Recognition of a UPF0125 protein by a minibinder

A protein surface that mixes aromatic rings with charged side chains poses a double problem: a partner must shield the nonpolar parts from water without leaving polar groups buried and unpaired. The UPF0125 protein SAMN05421721_10450, from Gammaproteobacteria, presents such a surface across its strands and loops. Its partner here is a 93-residue minibinder. All structures and outcomes described are computed predictions, not measurements.

The target sequence, which may be one domain of the protein: MHIEIAYSGPRGQAWIQVEVPEGTTAAEAIHRSGLLERFPEMDLTTQKIGIFGRFCQPDHPVQEGDRVEIYHPARAVDEDEDDEEDD

The starting binder: SILHLSRSELMNIVRELGLDEIEDAAYVVERNGGVYYFVVMIFYRNKKTGEKLIYEVDMRAHKGRIVADASGIKNPQVLAFLKEVVKVLKRRQ

Folding the sequences together gives this model.
């Protein structure tokens, strides 16, 4: 089956199509794509993933035509962060 | 606040503003330690060249303020889109 994978990061971006076996999970699709080798900064333990803007678990099975998206890592709340200034 | 814009709501903004080079958008929200982070992923195709680009934009909401980090973005359709997303989110607070 054919799916897309989309990633944008500090070293560049990819918006690619991959062919995966039926029953492939989102994380497996990302591993099969070679993106983790292309973008060593990617870390699926810290980065959320989703399909068409909806979060999914790494073990979620993908479907034909899905776009798997790897999102920016969540930022920890900074204990030293000041409030944003007013406009 | 806990805000979400569906894919269809995002694409309504694209359509209403006539942003014909934005093909799709995704909006995800995450809470981390009492601060809300919003990530907008914008799928763009240049009509003249066919070039495909992804813009991933961090937004945050804290104490009733919504801020989008658009530093380095020069694409006028993407900037117009983000400005409207911020306006819509502010109305929903």
């Amino acid at each position: 089956m054919h799916i897309e994978i989309a990633y944008s990061g500090p070293r560049g971006q990819a918006w690619i199509q991959v062919e995966v076996p039926e029953g492939t999970t989102a994380a497996e699709a990302i591993h099969r794509s070679g993106l983790l080798e292309r973008f060593p900064e990617m870390d699926l333990t810290t980065q959320k993933i989703g399909i068409f803007g909806r979060f999914c678990q790494p073990d979620h099975p993908v479907q034909e035509g899905d776009r798997v998206e790897i999102y920016h890592p969540a930022r920890a709340v900074d204990e030293d962060e000041d409030d944003e200034e007013d406009d | 606040s806990i805000l979400h814009l569906s894919r269809s709501e995002l694409m309504n903004i694209v359509r209403e503003l006539g942003l014909d080079e934005i093909e799709d958008a995704a909006y995800v929200v995450e809470r981390n330690g009492g601060v809300y982070y919003f990530v907008v992923m914008i799928f763009y195709r240049n009509k003249k060249t066919g070039e495909k680009l992804i813009y991933e934009v961090d937004m945050r909401a804290h104490k009733g303020r919504i801020v989008a980090d658009a530093s380095g973005i020069k694409n006028p359709q993407v900037l117009a889109f983000l400005k409207e997303v911020v306006k819509v989110l502010k109305r929903r607070q």

Each mutant is made from and compared with the template, the best design so far, which at first is the starting binder. Substitutions are always in the binder, and target residues are identified as such.

The first mutant carries M to S at position 41 and F to W at position 43. The verdict is a predicted loss. Both lie in the second strand, where M41 rests against target E69 and Y71, while serine keeps no lasting contact. Tryptophan meets the same partners as phenylalanine, target A6, W15, R67 and E69, but the binder shifts and V39 leaves target H72. Lost packing, a bulkier ring or both may be responsible.

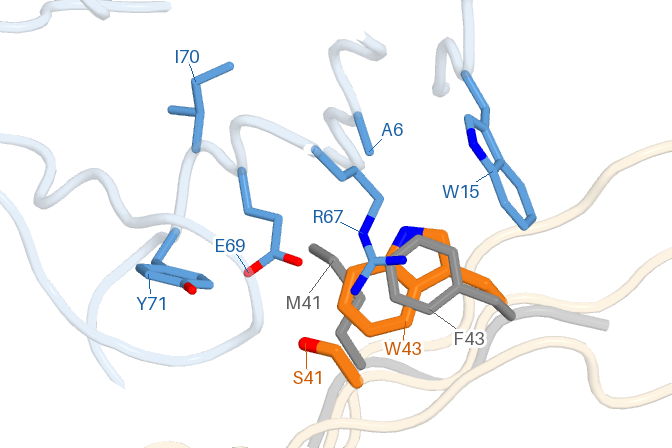
F to W at position 43 and M to S at position 41 near target W15, R67, E69 and Y71, with old side chains gray, new ones orange and target residues blue. In every panel, a dashed line is a polar contact in that particular model; the text goes by what most predictions agree on, which may be fewer bonds.

For R to K at position 65, the takeaway is that predicted binding holds steady. This fourth-strand arginine only grazes target D83. Lysine keeps the positive charge and forms a hydrogen bond to the backbone of target D82, evidently to little effect, and the template stands.

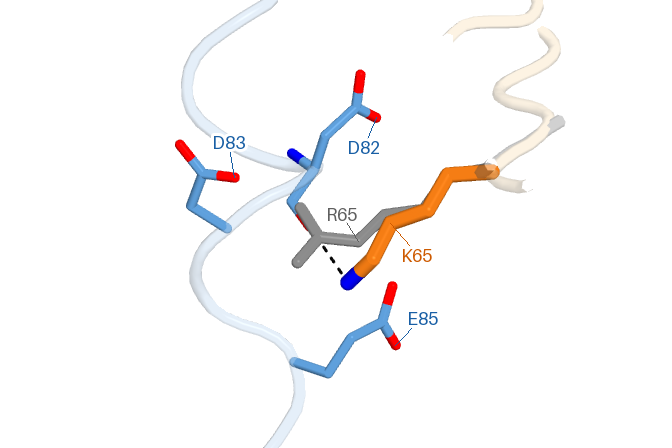
R to K at position 65 near target D82, D83 and E85, with the old binder laid onto the new pose.

When F to S at position 43 is evaluated, the predicted effect on binding is strongly unfavorable. The phenylalanine ring lies against target A6, W15, R67 and E69, and with serine the binder can no longer be placed reliably. Since nothing else changes, the ring appears to be an anchor whose broad nonpolar face a small hydroxyl side chain cannot replace.

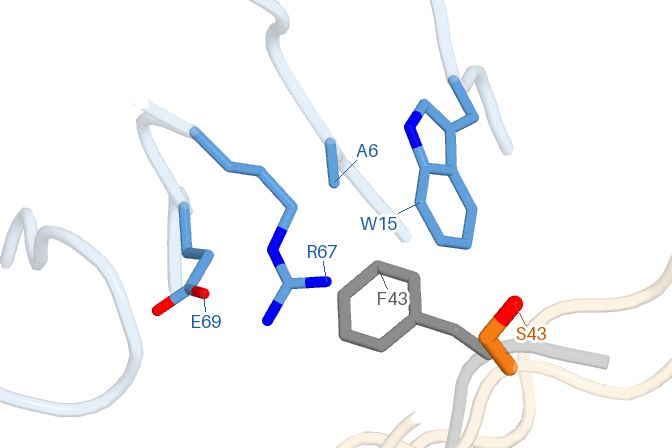
F to S at position 43, with target A6, W15, R67 and E69.

With Y to R at position 37, I to W at position 54 and R to Y at position 65, the predicted binding outlook is strongly negative. In the template, Y37 leans on target R75, while I54 in the third strand fits among target A6, S8, Q13 and W15 and makes a backbone hydrogen bond to that glutamine. Tryptophan may be too large there, but no dependable complex emerges to separate the three effects.

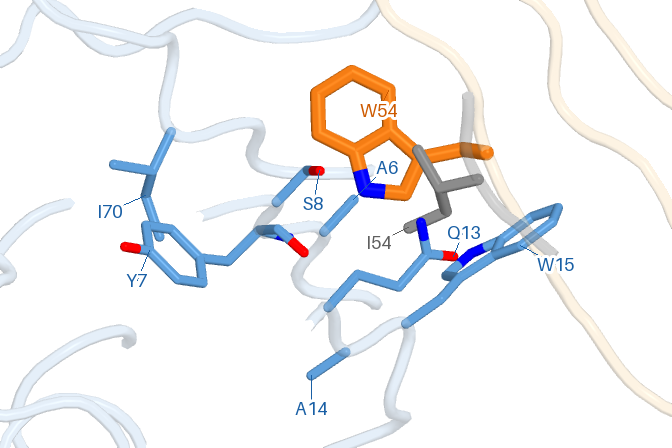
I to W at position 54, with target A6, S8, Q13 and W15.

Next come N to V at position 32, F to E at position 43 and I to S at position 54. The verdict is a large predicted loss, with no trustworthy binding geometry. Valine lacks the amide of N32, which hydrogen-bonds to the backbone of target R75. The other substitutions put polar groups where two hydrophobic side chains cover target A6 and W15. Given the result with serine at position 43, removing that ring may be explanation enough.

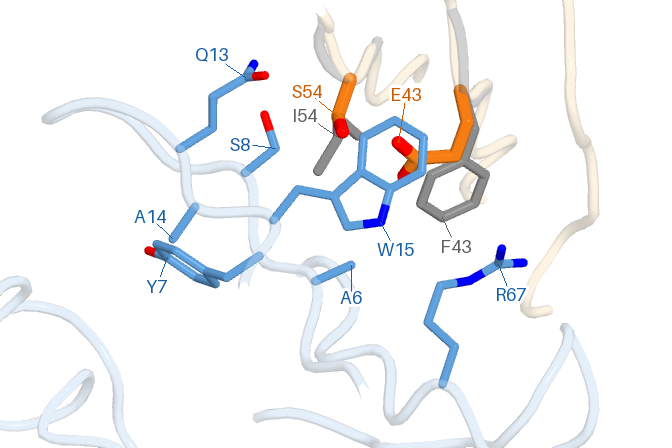
I to S at position 54 and F to E at position 43 near target A6, W15 and R67, with the mutant laid onto the earlier design's pose.

For N to H at position 32, V to F at position 39 and D to N at position 58, predicted binding is about unchanged. H32 loses the bond to the target R75 backbone, and N58 gives up aspartate's hydrogen bond to target H72 and salt bridge to target R75. As the binder moves, position 39 trades target H72 for target Y71 and A74. The new packing may offset the polar losses, or those bonds may be worth little.

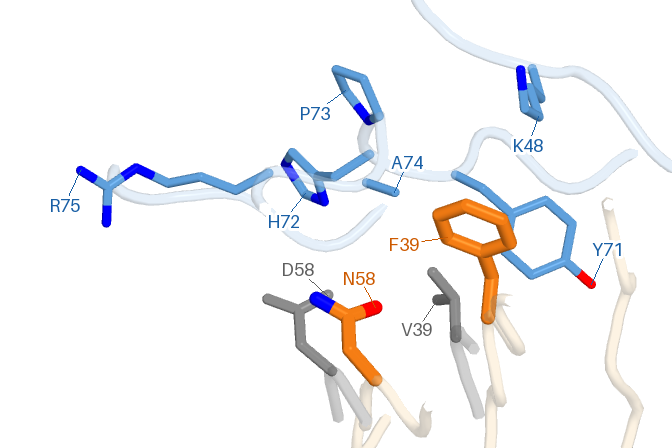
V to F at position 39 and D to N at position 58, with target Y71, H72, A74 and R75.

A to V at position 26, E to H at position 56 and D to K at position 58 are evaluated together, and the prediction is strongly favorable. In the first strand, valine settles against target F52 and G53, which alanine scarcely reaches. Histidine replaces glutamate's contacts with target H72 by a hydrogen bond to that residue's backbone and packing against target S8. Lysine abandons target H72 and R75 and only brushes target A74. Better nonpolar filling at position 26 is a plausible cause, although the binder also shifts and no substitution is isolated. This mutant becomes the template.

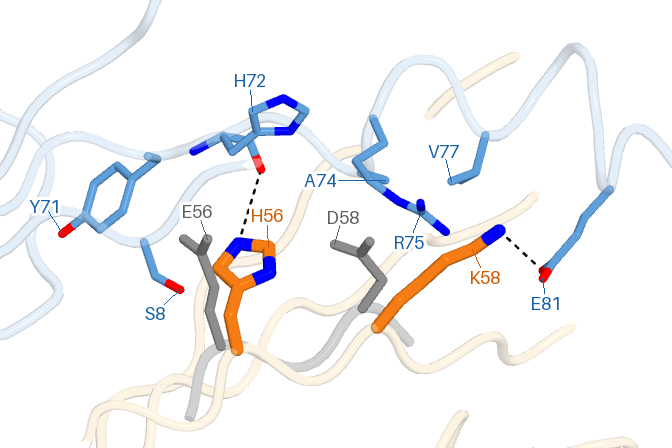
E to H at position 56 and D to K at position 58, with target S8, H72, A74 and R75.

With K to F at position 52 and K to Y at position 63, the expected outlook for binding is negative. K52, in the third strand, lies along target W15 and hydrogen-bonds to its backbone. Phenylalanine contacts target A14 and W15, but its ring cannot donate that bond. The binder moves, and I54 parts from target A6. Loop position 63 has no stable contact either way, so suspicion falls mainly on position 52.

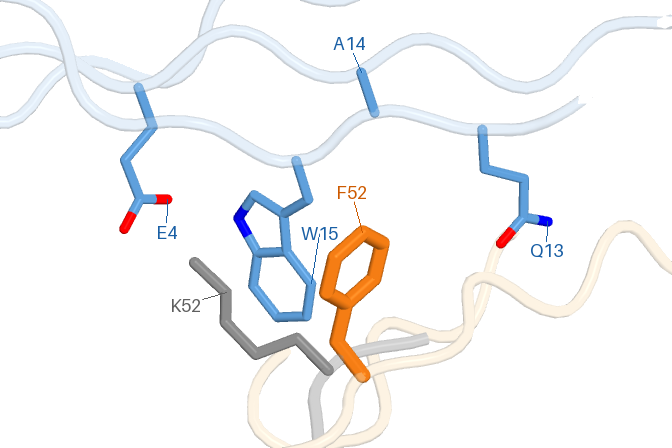
K to F at position 52, with target A14 and W15.

Another mutant combines H to E at position 56 with K to H at position 63. The verdict is a predicted gain. The returning glutamate gives up histidine's contact with target S8 but again packs against target H72 and hydrogen-bonds to it, a natural pairing of carboxylate and imidazole. H63 only skims target E79 and D82, and Y36 gains contact with target A76. Either substitution may contribute, and both enter the template.

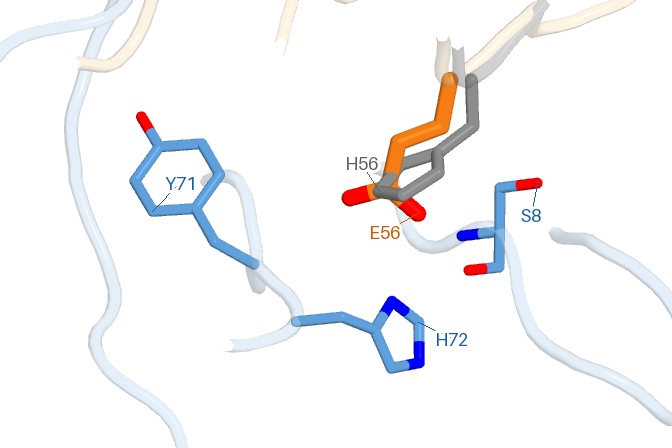
H to E at position 56, with target S8, Y71 and H72.

The takeaway for N to E at position 32 is that modelled binding stays level. The asparagine has no settled partner in this template, whereas glutamate forms a salt bridge with target K48. Meanwhile Y36 loses target A76. The ion pair may do little more than repay the cost of shedding water, and it is not carried forward.

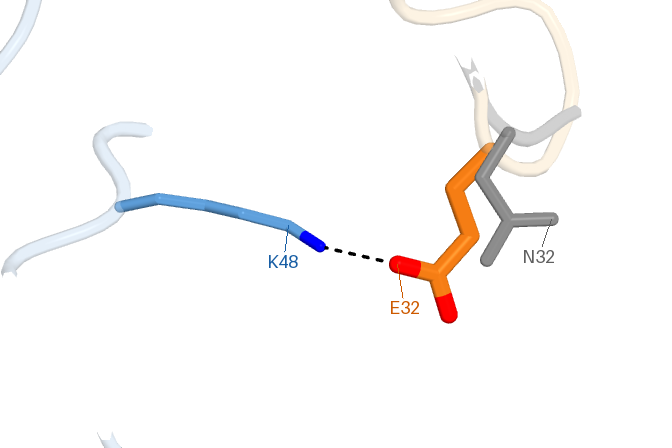
N to E at position 32, with target K48.

On evaluation, K to L at position 52 with I to L at position 54 is predicted to be neutral. L52 stays against target W15, though without lysine's bond to the backbone. L54 keeps all of isoleucine's contacts, including the backbone hydrogen bond to target Q13, and adds target Y7. An aliphatic side chain of the same size thus seems acceptable at 54, and the hydrogen bond at 52 dispensable. The template is unchanged.

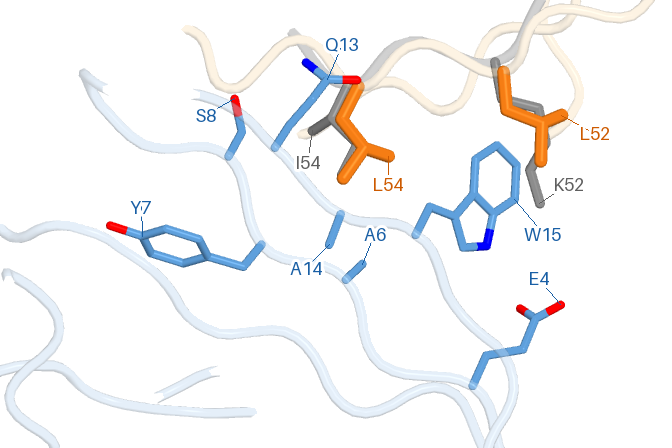
I to L at position 54 and K to L at position 52, with target A6, Y7, S8, Q13 and W15.

With D to N at position 24 and Y to R at position 44, the predicted outlook is sharply negative. D24, in the first strand, forms a salt bridge with target R67. Uncharged asparagine turns instead to target F52 and E69, and as the binder shifts, V26 leaves target F52 and V28 leaves target G53. Position 44 merely grazes target W15 in either form. The broken ion pair is the likelier cause, though an indirect effect of R44 cannot be excluded.

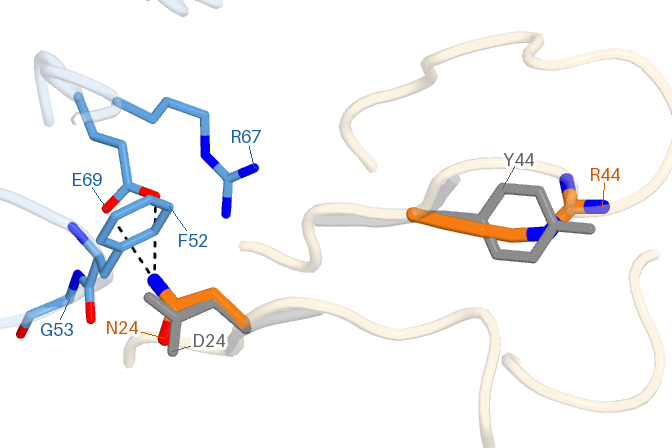
D to N at position 24 and Y to R at position 44, with target F52, R67 and E69 and the old binder laid onto the new pose.

The next mutant has I to L at position 2, R to L at position 7 and E to K at position 30. The verdict is a heavy predicted loss. Position 2 holds no lasting contact before or after, while position 7, in the first helix, loses its packing against target F52. Reversing the charge at position 30 replaces a salt bridge to target K48 with one to target E85, and the displaced binder loses the backbone bond between Y36 and target A74. Repulsion from target K48 plausibly contributes.

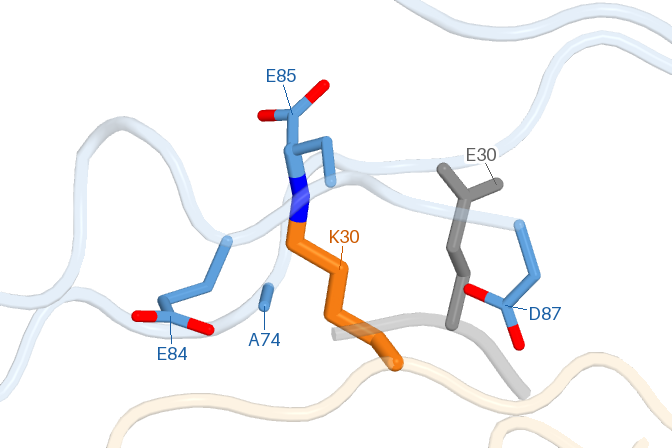
E to K at position 30 near target A74 and E85, with the old binder laid onto the new pose.

For Y to M at position 27, predicted binding improves. Both side chains make only glancing contact with target G53, so direct contacts do not explain the result. The binder does resettle: Y37 moves from target K48 to target A74 and R75, V39 reaches target A74, and Y36 releases target A74 and A76. The benefit is presumably indirect, and M27 joins the template.

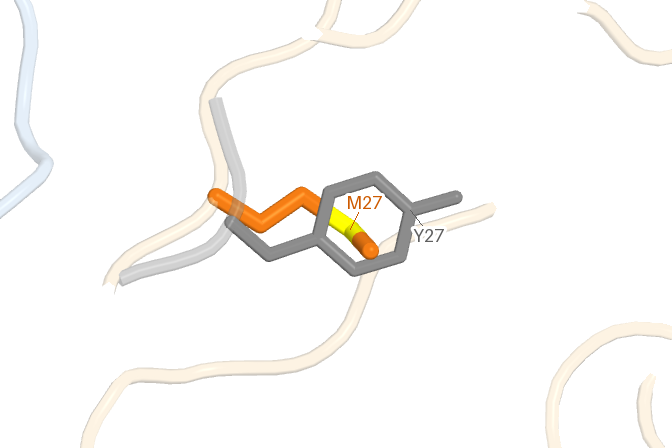
Y to M at position 27, with no target residue close enough to be drawn.

K to I at position 52, L to N at position 53 and I to E at position 54 are assessed together, and the prediction is strongly unfavorable. I52 remains on target W15, and N53 gains a hydrogen bond to target Q13. E54 bonds to the backbone of target Y7 and S8 but loses target W15 and the backbone bond to target Q13. The new bonds probably cannot pay for placing a charge where a hydrophobic group fits.

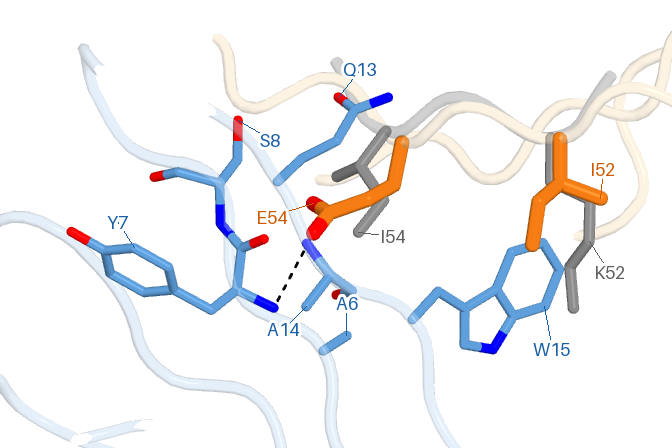
I to E at position 54 and K to I at position 52, with target Y7, S8, Q13 and W15.

With E to Y at position 56, the expected binding outlook is neutral. Tyrosine keeps the packing against target H72 and the bond to its backbone, loses glutamate's other hydrogen bond to that residue, and spreads onto target S8 and Y71. K58 loses its bond to the backbone of target P73. Wider packing appears to balance the lost polar contacts, and the template keeps glutamate.

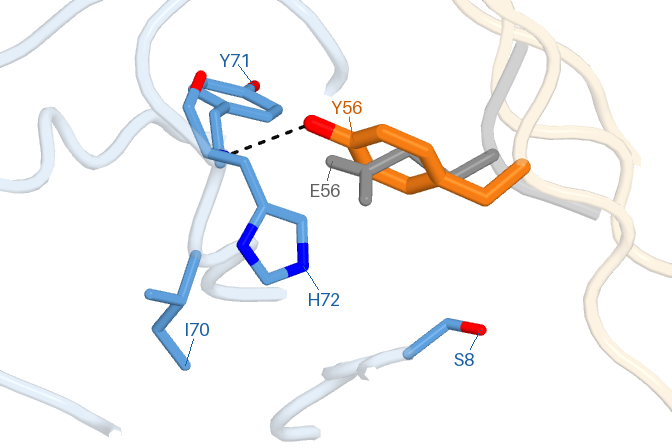
E to Y at position 56, with target S8, Y71 and H72.

A further mutant joins V to M at position 28, L to T at position 53 and I to Y at position 54. The verdict is a large predicted loss. Methionine retains target F55 and Y71 but not target G53, and position 53 stays peripheral. Y54 loses target W15 and the backbone bond to target Q13, while E30 separates from target K48 and F55. The two larger side chains may spoil a close fit, though their shares are unknown.

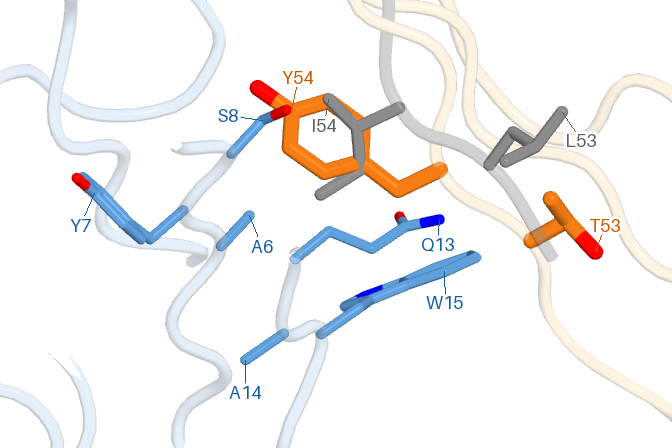
I to Y at position 54 and L to T at position 53, with target A6, S8, Q13 and W15.

For R to I at position 7 and Y to L at position 44, computed binding holds steady. Isoleucine preserves the contact with target F52 and removes a positive charge near target R67, with no net benefit. Leucine, like tyrosine, hardly meets target W15. Neither original side chain seems essential, and the template stands.

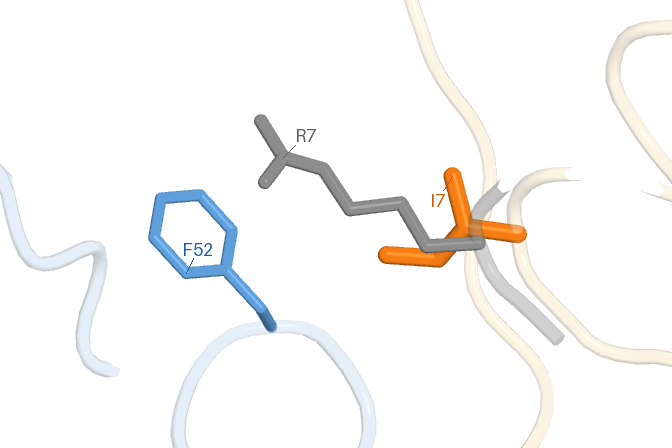
R to I at position 7, with target F52.

V to S at position 29 and N to S at position 32 are evaluated as a pair, and the predicted effect is neutral. Before and after, these first-strand positions only brush target F55 and R75, respectively, so there is probably little to gain or lose. Neither serine is kept.

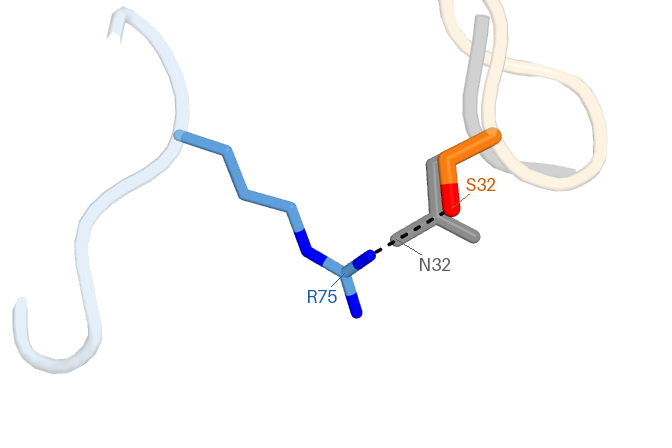
N to S at position 32, with target R75.

The best design overall is the template that carries A to V at position 26, Y to M at position 27, D to K at position 58 and K to H at position 63. It is predicted to bind far better than the starting binder, and its interface is modelled with confidence.

Its sequence: SILHLSRSELMNIVRELGLDEIEDAVMVVERNGGVYYFVVMIFYRNKKTGEKLIYEVKMRAHHGRIVADASGIKNPQVLAFLKEVVKVLKRRQ

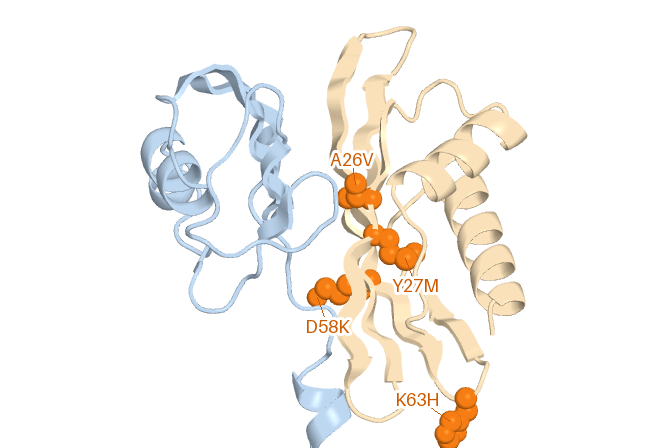
The whole final complex, with the target pale blue, the binder pale orange and the side chains that differ from the start as orange spheres.

Against this target, the predictions favor hydrophobic side chains of well-matched size over target A6 and W15: phenylalanine at binder position 43, and isoleucine or leucine at 54 with its backbone bond to target Q13. The evidence is most direct at 43, where serine alone is very damaging. Every mutant with a polar or aromatic residue at 54 also fares far worse, although each carries other substitutions. Around this core, the favored design places valines at 26 and 28 across target F52, G53, F55 and Y71, and methionine at 41 against target E69 and Y71. Methionine at 27 is preferred to tyrosine despite making almost no contact.

The predictions also favor acids at binder positions 24 and 30, facing target R67 and K48, and either glutamate or tyrosine at 56 beside target H72. Positions 29, 32 and 65 appear more forgiving. The changes to avoid are removing the ring at 43, putting bulk or polarity at 54, and neutralizing the acid at 24 or reversing the one at 30. In the mutants modelled here, new polar contacts do not make up for such changes.